The target is the YcgL domain-containing protein P873_08430 from Xanthomonadales, possibly a single domain of it.

Target sequence: MQAFVYKSLRRQGSYLYLARRDDFSTVPEPVLAPLGRLEFVLEFALTADRRLAQADPAVVRRNLTDRGFHLQVPPTMPDPMVDG

Starting antibody Fv, with each chain numbered sequentially: VH: QVQLVESGGGVVQPGRSLRLSCAASGFTFSKYEMHWVRQTPDRGLEWVAIILDGGDEAFYADSVKGRFTISRDNYKNTLYLQMNSLRAEDTAVYFCARGLNSDSSGDGFDYWGQGTLVTVSS VL: DIQMTQSPSTLSASVGDRVTITCRASQSVSDYLAWYQQKPGKAPKLLIYKASTLYTGVPSRFSGSGSGTEFTLTISGLQPDDFVTYYCLQNRVSATFGQGTKVEIK

Structure prediction before any mutation:
């Protein structure tokens, strides 16, 4: 399946993955609102053997299939909106 | 006060290159994301590119991706747009604009230059 | 891309009138919607950001409302300088302007 990746400019280190390019209709507002401005970064094939630096590819594939989106946040970095 | 002044516009043939500059003053330039926006009478306003405050990351409208490069020199308080492989549809007034607030909040653009005209004509 | 559709394209009114300009997004842009005024030969001027927040120095006769996909700019008591063009901008995903609404004197 294809994944379409968007970077949050407000919450650095946060990325939103979509199953369809520019289709945010499946993303709940409480997920979208904190992210601020989004910019498209890249598209890639999420194959069974694909490796991801910050996420488990099986979790990403399941979320894209079941919800239409996956939110990747930095696991160890401070929230820039709080630390400001 | 905050001032943005574009320069470098002119008449060029299709396929040629042109470099625009935007001189900034009256604010801490290095703390703000900066944009290029262009305008034509028939297509209106079109966002072109953004560069983040450190200059490390840039993003482009699909219509210019691969042909245009936004850059900045935070020492000189200057924003640039390198425009390669110019097409007739790139003819427009080009504005530089400052992002509202310094935190990449997505709140739009508060200060704009007066614009510089680029005409791509054979 | 998120499409922004303004209506009407042209609006005729008189000094003192209350007018409403609408902007519709093809998908939700939350409240990441701005309104600009542009006088002939000048750069756009920010009026409203975050759908309803009045930018510093903008007269209170301008107001914005809406969220998601439907947004409205209202001008209460048109002044002579208000007979110009207005644009909405979504800045949720990249940036997209509406096509503009020209406000003309009747």
């Amino acid at each position: 399946m294809q994944a379409f990746v968007y970077k949050s400019l407000r919450r650095q280190g946060s990325y939103l993955y979509l199953a369809r390019r520019d289709d945010f209709s499946t993303v709940p507002e409480p997920v979208l609102a904190p992210l601020g401005r989004l910019e498209f970064v890249l598209e890639f094939a999420l194959t069974a053997d694909r490796r991801l630096a910050q996420a488990d590819p099986a979790v990403v594939r399941r979320n894209l299939t079941d919800r239409g989106f996956h939110l990747q946040v930095p696991p160890t970095m401070p929230d820039p909106m709080v630390d400001g | 006060q905050v001032q943005l002044v574009e320069s470098g516009g002119g008449v060029v043939q299709p396929g040629r290159s042109l470099r625009l500059s935007c001189a900034a003053s009256g604010f801490t330039f290095s703390k703000y994301e900066m944009h290029w926006v262009r305008q034509t009478p028939d297509r209106g306003l079109e966002w072109v590119a953004i560069i983040l405050d450190g200059g490390d990351e840039a993003f482009y409208a699909d219509s210019v991706k691969g042909r245009f490069t936004i850059s900045r020199d935070n020492y000189k308080n200057t924003l640039y747009l390198q425009m390669n492989s110019l097409r007739a549809e790139d003819t427009a007034v080009y504005f530089c604009a400052r992002g509202l607030n310094s935190d990449s909040s997505g709140d739009g653009f508060d200060y704009w230059g007066q614009g510089t005209l680029v005409t791509v004509s054979s | 891309d998120i499409q922004m559709t303004q209506s009407p394209s042209t609006l005729s009114a008189s000094v003192g009138d209350r007018v409403t300009i609408t902007c519709r997004a093809s998908q939700s842009v939350s409240d990441y919607l701005a309104w600009y005024q542009q006088k002939p030969g000048k750069a756009p001027k920010l009026l409203i950001y975050k759908a309803s927040t009045l930018y510093t120095g903008v007269p209170s006769r301008f107001s914005g409302s809406g969220s998601g996909t439907e947004f409205t700019l209202t001008i209460s008591g048109l002044q002579p300088d208000d007979f110009v063009t207005y644009y909405c901008l979504q800045n949720r995903v990249s940036a997209t302007f509406g096509q503009g609404t020209k406000v003309e004197i009747k």

None of these binders has been made or assayed, and all structures and binding effects are computed predictions.

In the first step, VL p.Val93Trp is predicted to impair binding severely. The valine, in CDR-L3, rests against target Phe24, whereas the tryptophan variant cannot be placed reliably on the target. The indole may be too bulky for this site, and the starting design is kept.

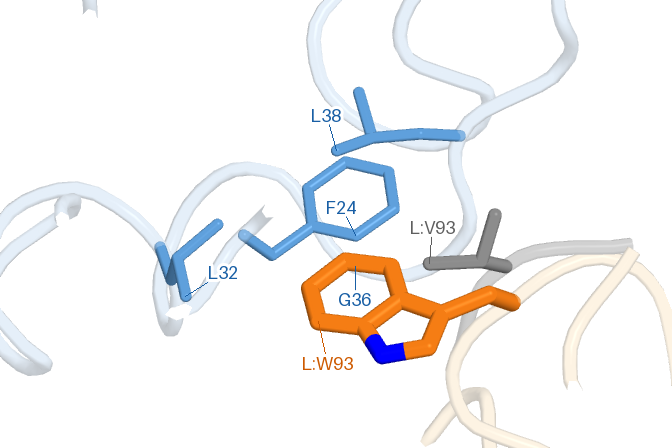
VL p.Val93Trp near target Phe24, Leu32, Gly36 and Leu38, with the old side chain gray, the new one orange and target residues blue. In every panel, a dashed line is a polar contact in that particular model; the text follows the consensus of the predictions, so the two can differ.

VL p.Ser30Ile, in CDR-L1, is predicted to improve binding. The serine hydrogen-bonds to target Glu29, while isoleucine lies against Glu29, Leu32 and Ala33 on a target helix. Covering this partly nonpolar surface plausibly outweighs the lost bond, and the variant becomes the best design so far.

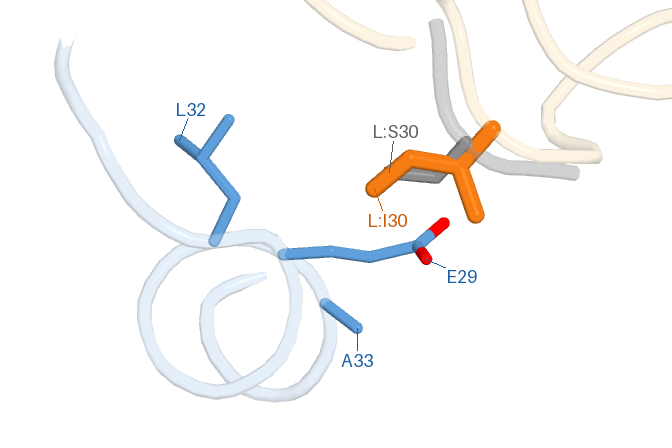
VL p.Ser30Ile beside target Glu29, Leu32 and Ala33.

VL p.Tyr32Arg leaves predicted binding essentially unchanged and is not adopted. The CDR-L1 tyrosine hydrogen-bonds to target Arg10 and the Ala33 backbone and covers Gly36. Arginine gives these up and brings a positive charge near Arg10. Elsewhere, VH Phe59 reaches target Lys7 and VH Leu52 leaves target Leu9. The contacts do not explain why this exchange is tolerated.

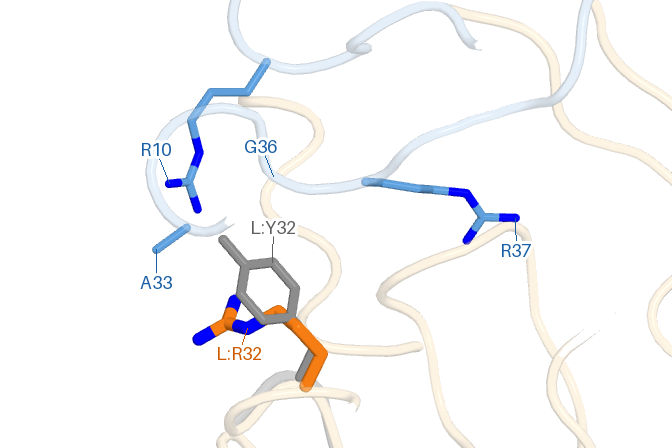
VL p.Tyr32Arg with target Arg10, Ala33, Gly36 and Arg37.

With VH p.Ser105Glu, in CDR-H3, the Fv is predicted to bind more tightly, and the substitution is carried forward. The serine only grazes target Arg10, Gly36 and Arg37, and the glutamate has no persistent partner, so the effect is probably indirect. Target Arg37 gains a salt bridge from VH Glu33 and contact with VL Tyr32, and VL Val93 reaches target Leu38. In exchange, VL Ile30 withdraws from target Glu29 and Leu32, and VL Tyr32 loses its bond to the target Ala33 backbone.

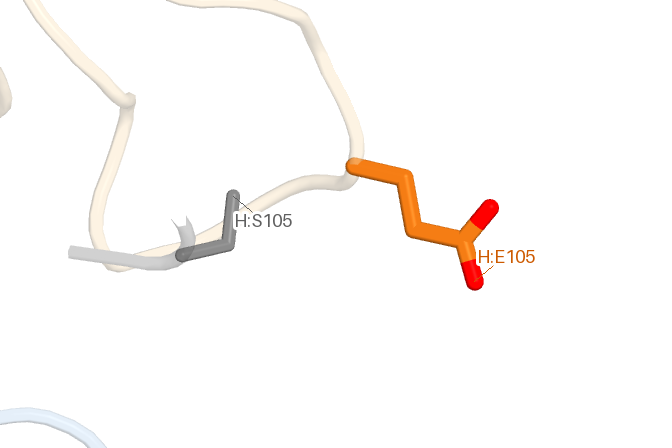
VH p.Ser105Glu, with the old binder overlaid on the new pose and no target residue near enough to draw.

VL p.Val93Met gives a large predicted loss and is discarded. Valine now sits against target Tyr6, Phe24 and Leu38, and methionine retains these neighbors while adding Asp22. Together with the tryptophan result, this suggests a snug hydrophobic site that suits a compact, branched side chain better than a larger one.

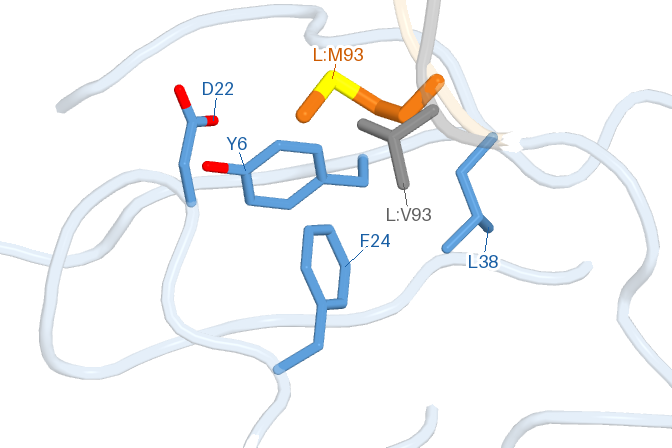
VL p.Val93Met among target Tyr6, Asp22, Phe24 and Leu38.

VL p.Gln27Thr is predicted to impair binding. The CDR-L1 glutamine hydrogen-bonds to the backbone of target Asp22 and Phe24, but threonine keeps only the bond to Phe24. The longer amide side chain seems better able to span this target loop, and it stays.

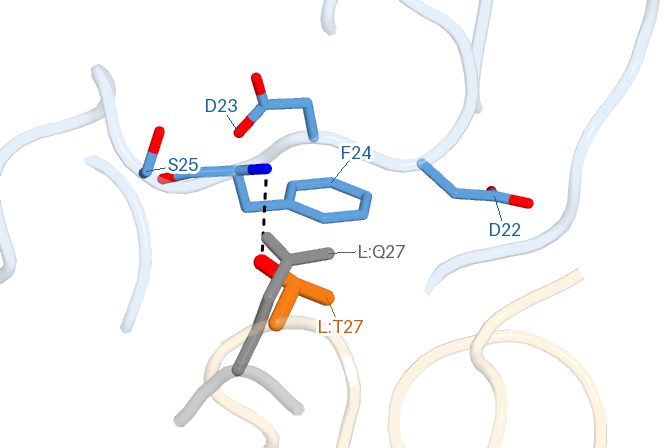
VL p.Gln27Thr beside target Asp22, Asp23, Phe24 and Ser25.

A large predicted loss follows VH p.Glu57Trp, in CDR-H2. Glutamate lies along target Lys7 and forms a salt bridge with it. Tryptophan touches Lys7 and also target Tyr15, but cannot pair with the charge. The added aromatic contact appears to be a poor replacement for the salt bridge, so glutamate is retained.

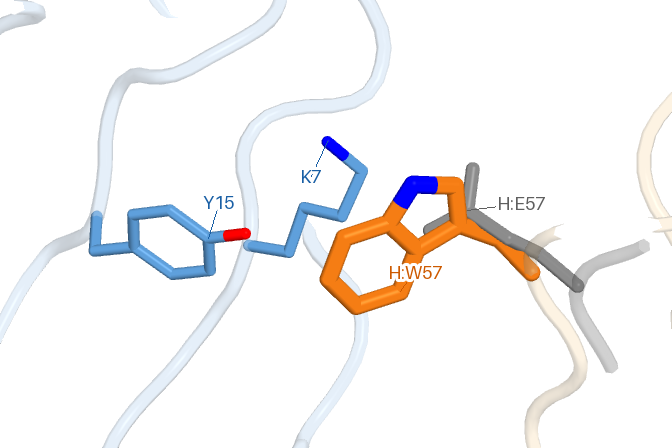
VH p.Glu57Trp with target Lys7 and Tyr15.

The VH p.Phe59Ile variant is predicted to bind much more weakly and is set aside. The CDR-H2 phenylalanine rests against target Lys7 and Glu39, both in strands, whereas the isoleucine variant has no dependable modelled placement. Hydrophobicity alone seems insufficient, perhaps because a flat ring better covers the aliphatic parts of these charged side chains.

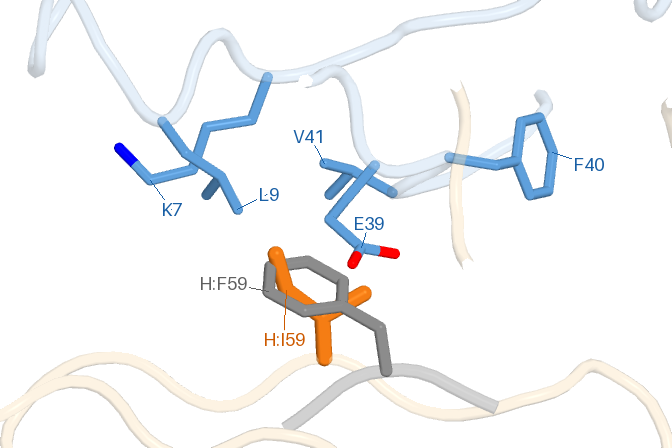
VH p.Phe59Ile near target Lys7, Leu9, Glu39, Phe40 and Val41.

VL p.Ala95Thr, in CDR-L3, yields a predicted gain and becomes part of the best design so far. Neither residue touches the target consistently, and the variant loses the contacts of VL Ile30 with target Ala33 and VL Val93 with target Leu38. The contacts therefore do not account for the gain, although an effect on loop shape is possible.

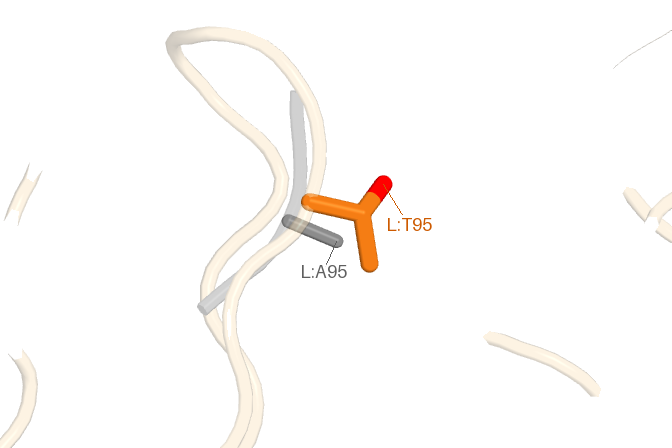
VL p.Ala95Thr, with no target residue close enough to show.

VL p.Ser94Tyr is predicted to impair binding substantially and is not kept. This CDR-L3 serine hydrogen-bonds to target Glu39, and its backbone pairs with that of Leu38. Tyrosine preserves the pairing, bonds to target Arg21 and Asp22 and leans on Asp22 and Phe40, but loses the Glu39 bond. VL Arg92 also trades its salt bridge with target Glu29 for bonds to the Leu32 and Gly36 backbone. The new contacts apparently cannot replace the fit of a small hydroxyl side chain.

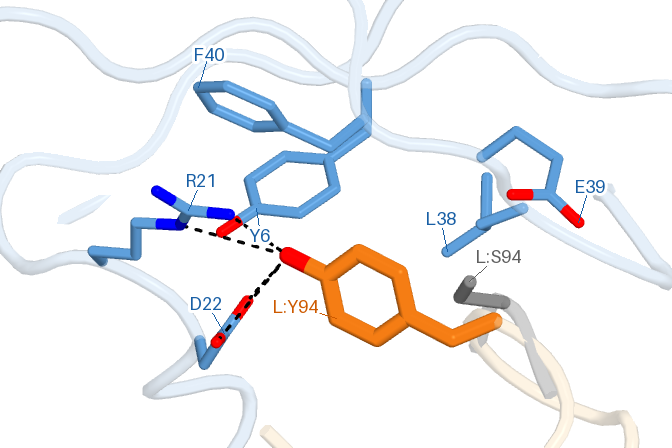
VL p.Ser94Tyr with target Tyr6, Arg21, Asp22, Leu38, Glu39 and Phe40.

At the same position, VL p.Ser94Arg gives a predicted loss, and serine remains. Arginine keeps the backbone pairing and touches target Phe40, but places its charge near target Arg21, while VH Phe59 loses contact with target Leu9. Both replacements are bulky and forfeit the bond to target Glu39, which suggests a shared cause.

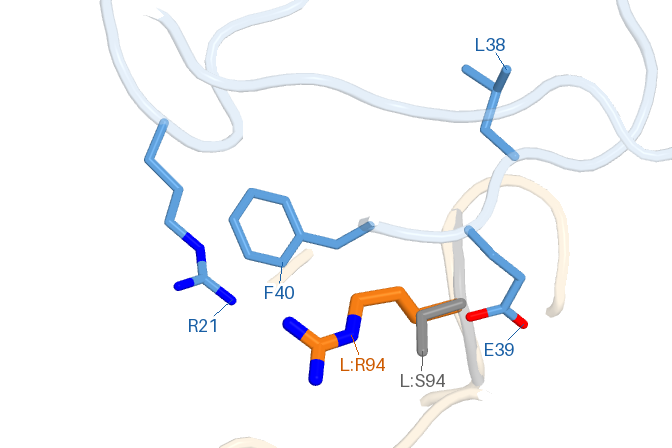
VL p.Ser94Arg with target Arg21, Leu38, Glu39 and Phe40.

With VL p.Asn91Ser, in CDR-L3, the Fv is predicted to bind more weakly, so asparagine is kept. Either residue only brushes target Arg37. The variant, however, loses the contact of VH Leu100 with Arg37, although VL Arg92 gains bonds to the target Leu32 and Gly36 backbone. Asparagine may help organize the binder around Arg37.

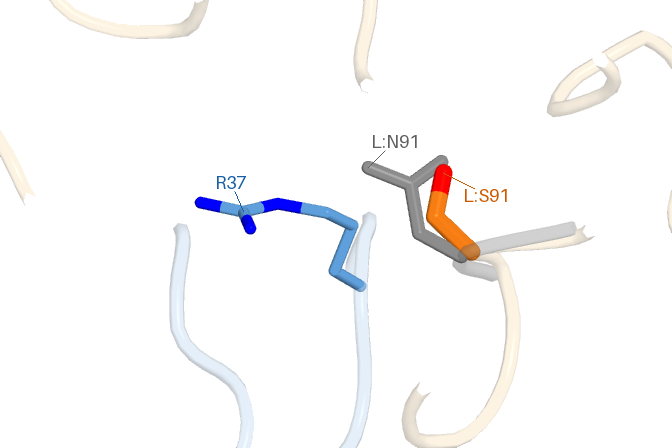
VL p.Asn91Ser beside target Arg37.

VH p.Leu52Met, in CDR-H2, has no appreciable predicted effect and is not carried forward. Leucine and methionine both rest against target Leu9, consistent with a nonpolar contact that accepts either shape.

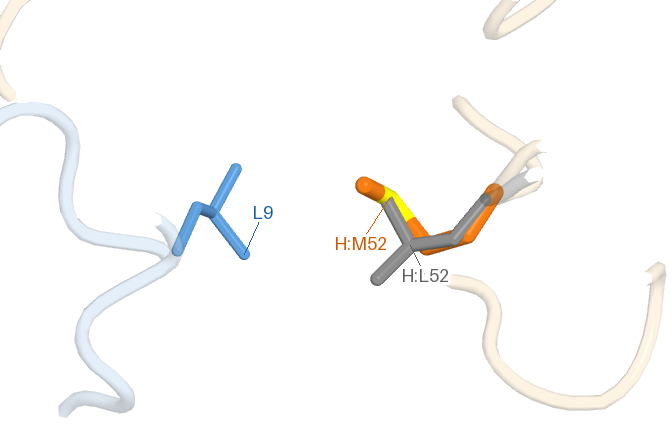
VH p.Leu52Met beside target Leu9.

VL p.Ile30Met is neutral for predicted binding, and isoleucine stays. By now the isoleucine only skims target Glu29 and Ala33, while methionine settles against Ala33. VL Arg92 again exchanges its salt bridge with target Glu29 for backbone bonds. Either hydrophobic side chain seems adequate beside this helix.

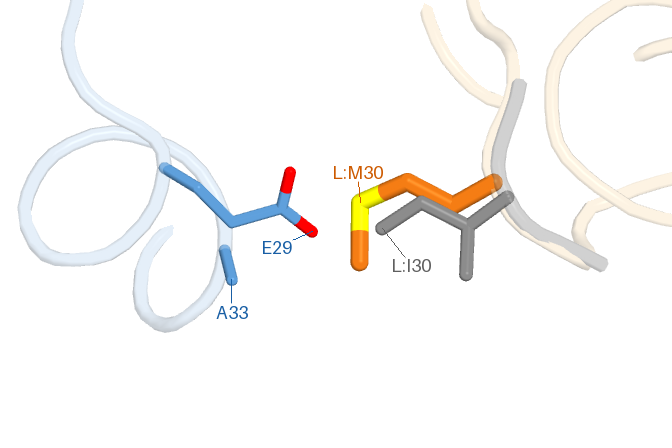
VL p.Ile30Met near target Glu29 and Ala33.

VH p.Glu33Ser, in CDR-H1, is predicted to impair binding and is dropped. Glutamate forms a salt bridge with target Arg37, whereas serine makes no lasting contact. Arg37 also loses VH Leu100 and VL Tyr32 as neighbors, and VH Lys65 loses its bond to the target Val41 backbone. New hydrogen bonds from VL Asn91 and VL Arg92 apparently do not compensate, suggesting that the acid helps anchor Arg37.

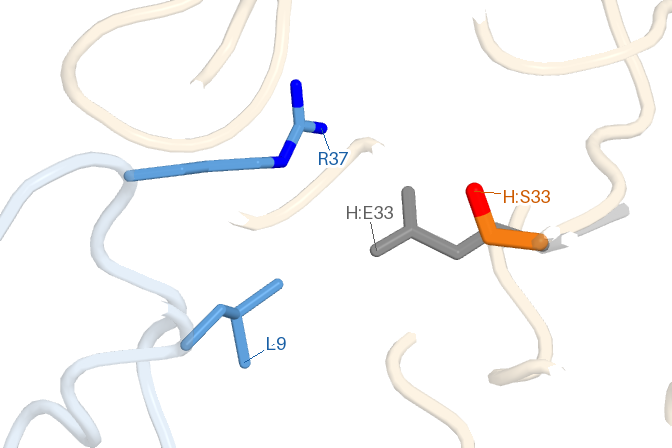
VH p.Glu33Ser with target Leu9 and Arg37.

VH p.Phe59Ser produces a large predicted loss and is rejected. The ring now spans target Lys7, Leu9 and Glu39, while serine scarcely reaches Glu39. Contacts also disappear between VH Lys65 and target Val41, VH Leu100 and target Arg37, and VL Gln27 and target Phe24. As with isoleucine, removing the ring seems to unsettle the wider interface.

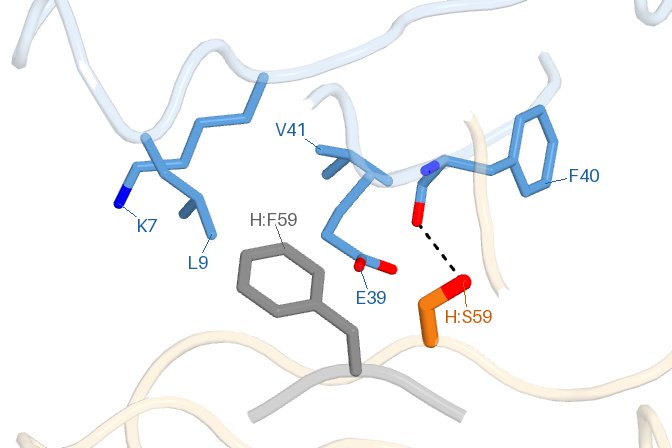
VH p.Phe59Ser near target Lys7, Leu9, Glu39, Phe40 and Val41.

The VH p.Ile50Arg variant, altered in CDR-H2, is predicted to bind far more weakly and is not adopted. Isoleucine touches target Arg37 and Glu39 only lightly. Arginine forms a salt bridge with Glu39 but sits close to Arg37, and contacts are lost between VH Phe59 and target Lys7, VH Lys65 and target Val41, and VH Leu100 and target Arg37. Repulsion and crowding probably outweigh the new ion pair.

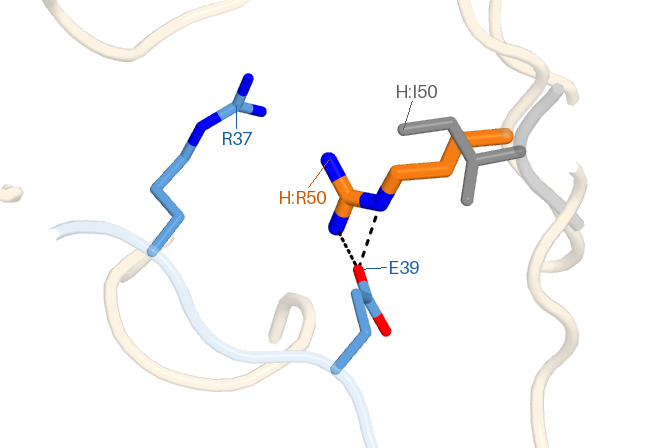
VH p.Ile50Arg with target Arg37 and Glu39.

The best design overall carries VL p.Ser30Ile/p.Ala95Thr and VH p.Ser105Glu. It is predicted to bind much more tightly than the starting Fv, with a confidently modelled interface, although none of these substitutions makes a firm target contact in the final structure.

Final sequence: VH: QVQLVESGGGVVQPGRSLRLSCAASGFTFSKYEMHWVRQTPDRGLEWVAIILDGGDEAFYADSVKGRFTISRDNYKNTLYLQMNSLRAEDTAVYFCARGLNSDSEGDGFDYWGQGTLVTVSS VL: DIQMTQSPSTLSASVGDRVTITCRASQSVIDYLAWYQQKPGKAPKLLIYKASTLYTGVPSRFSGSGSGTEFTLTISGLQPDDFVTYYCLQNRVSTTFGQGTKVEIK

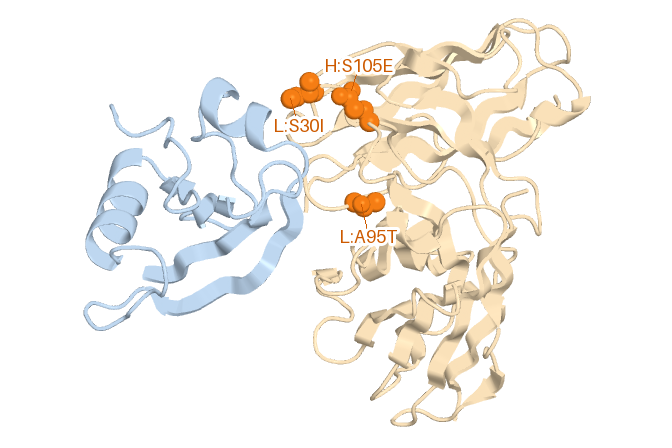
The final complex, with the target pale blue, the binder pale orange and side chains that differ from the start as orange spheres.

Against this target, the predictions favor acids at VH 33 and VH 57 to pair with target Arg37 and Lys7, and phenylalanine at VH 59 to cover target Lys7, Leu9 and Glu39. In CDR-L3, they favor a compact valine at VL 93 against target Tyr6 and Phe24, a serine at VL 94 that bonds to target Glu39 while its backbone pairs with Leu38, and asparagine over serine at VL 91. Glutamine at VL 27 suits the backbone of the target loop at Asp22 and Phe24.

Isoleucine or methionine serves at VL 30, leucine or methionine at VH 52, and tyrosine or arginine at VL 32. Glutamate at VH 105 and threonine at VL 95 are favored, probably for indirect reasons. The predictions argue against enlarging VL 93 or VL 94, removing the ring at VH 59 or the acids at VH 33 and VH 57, and placing arginine at VH 50 beside target Arg37, even where such changes create new contacts.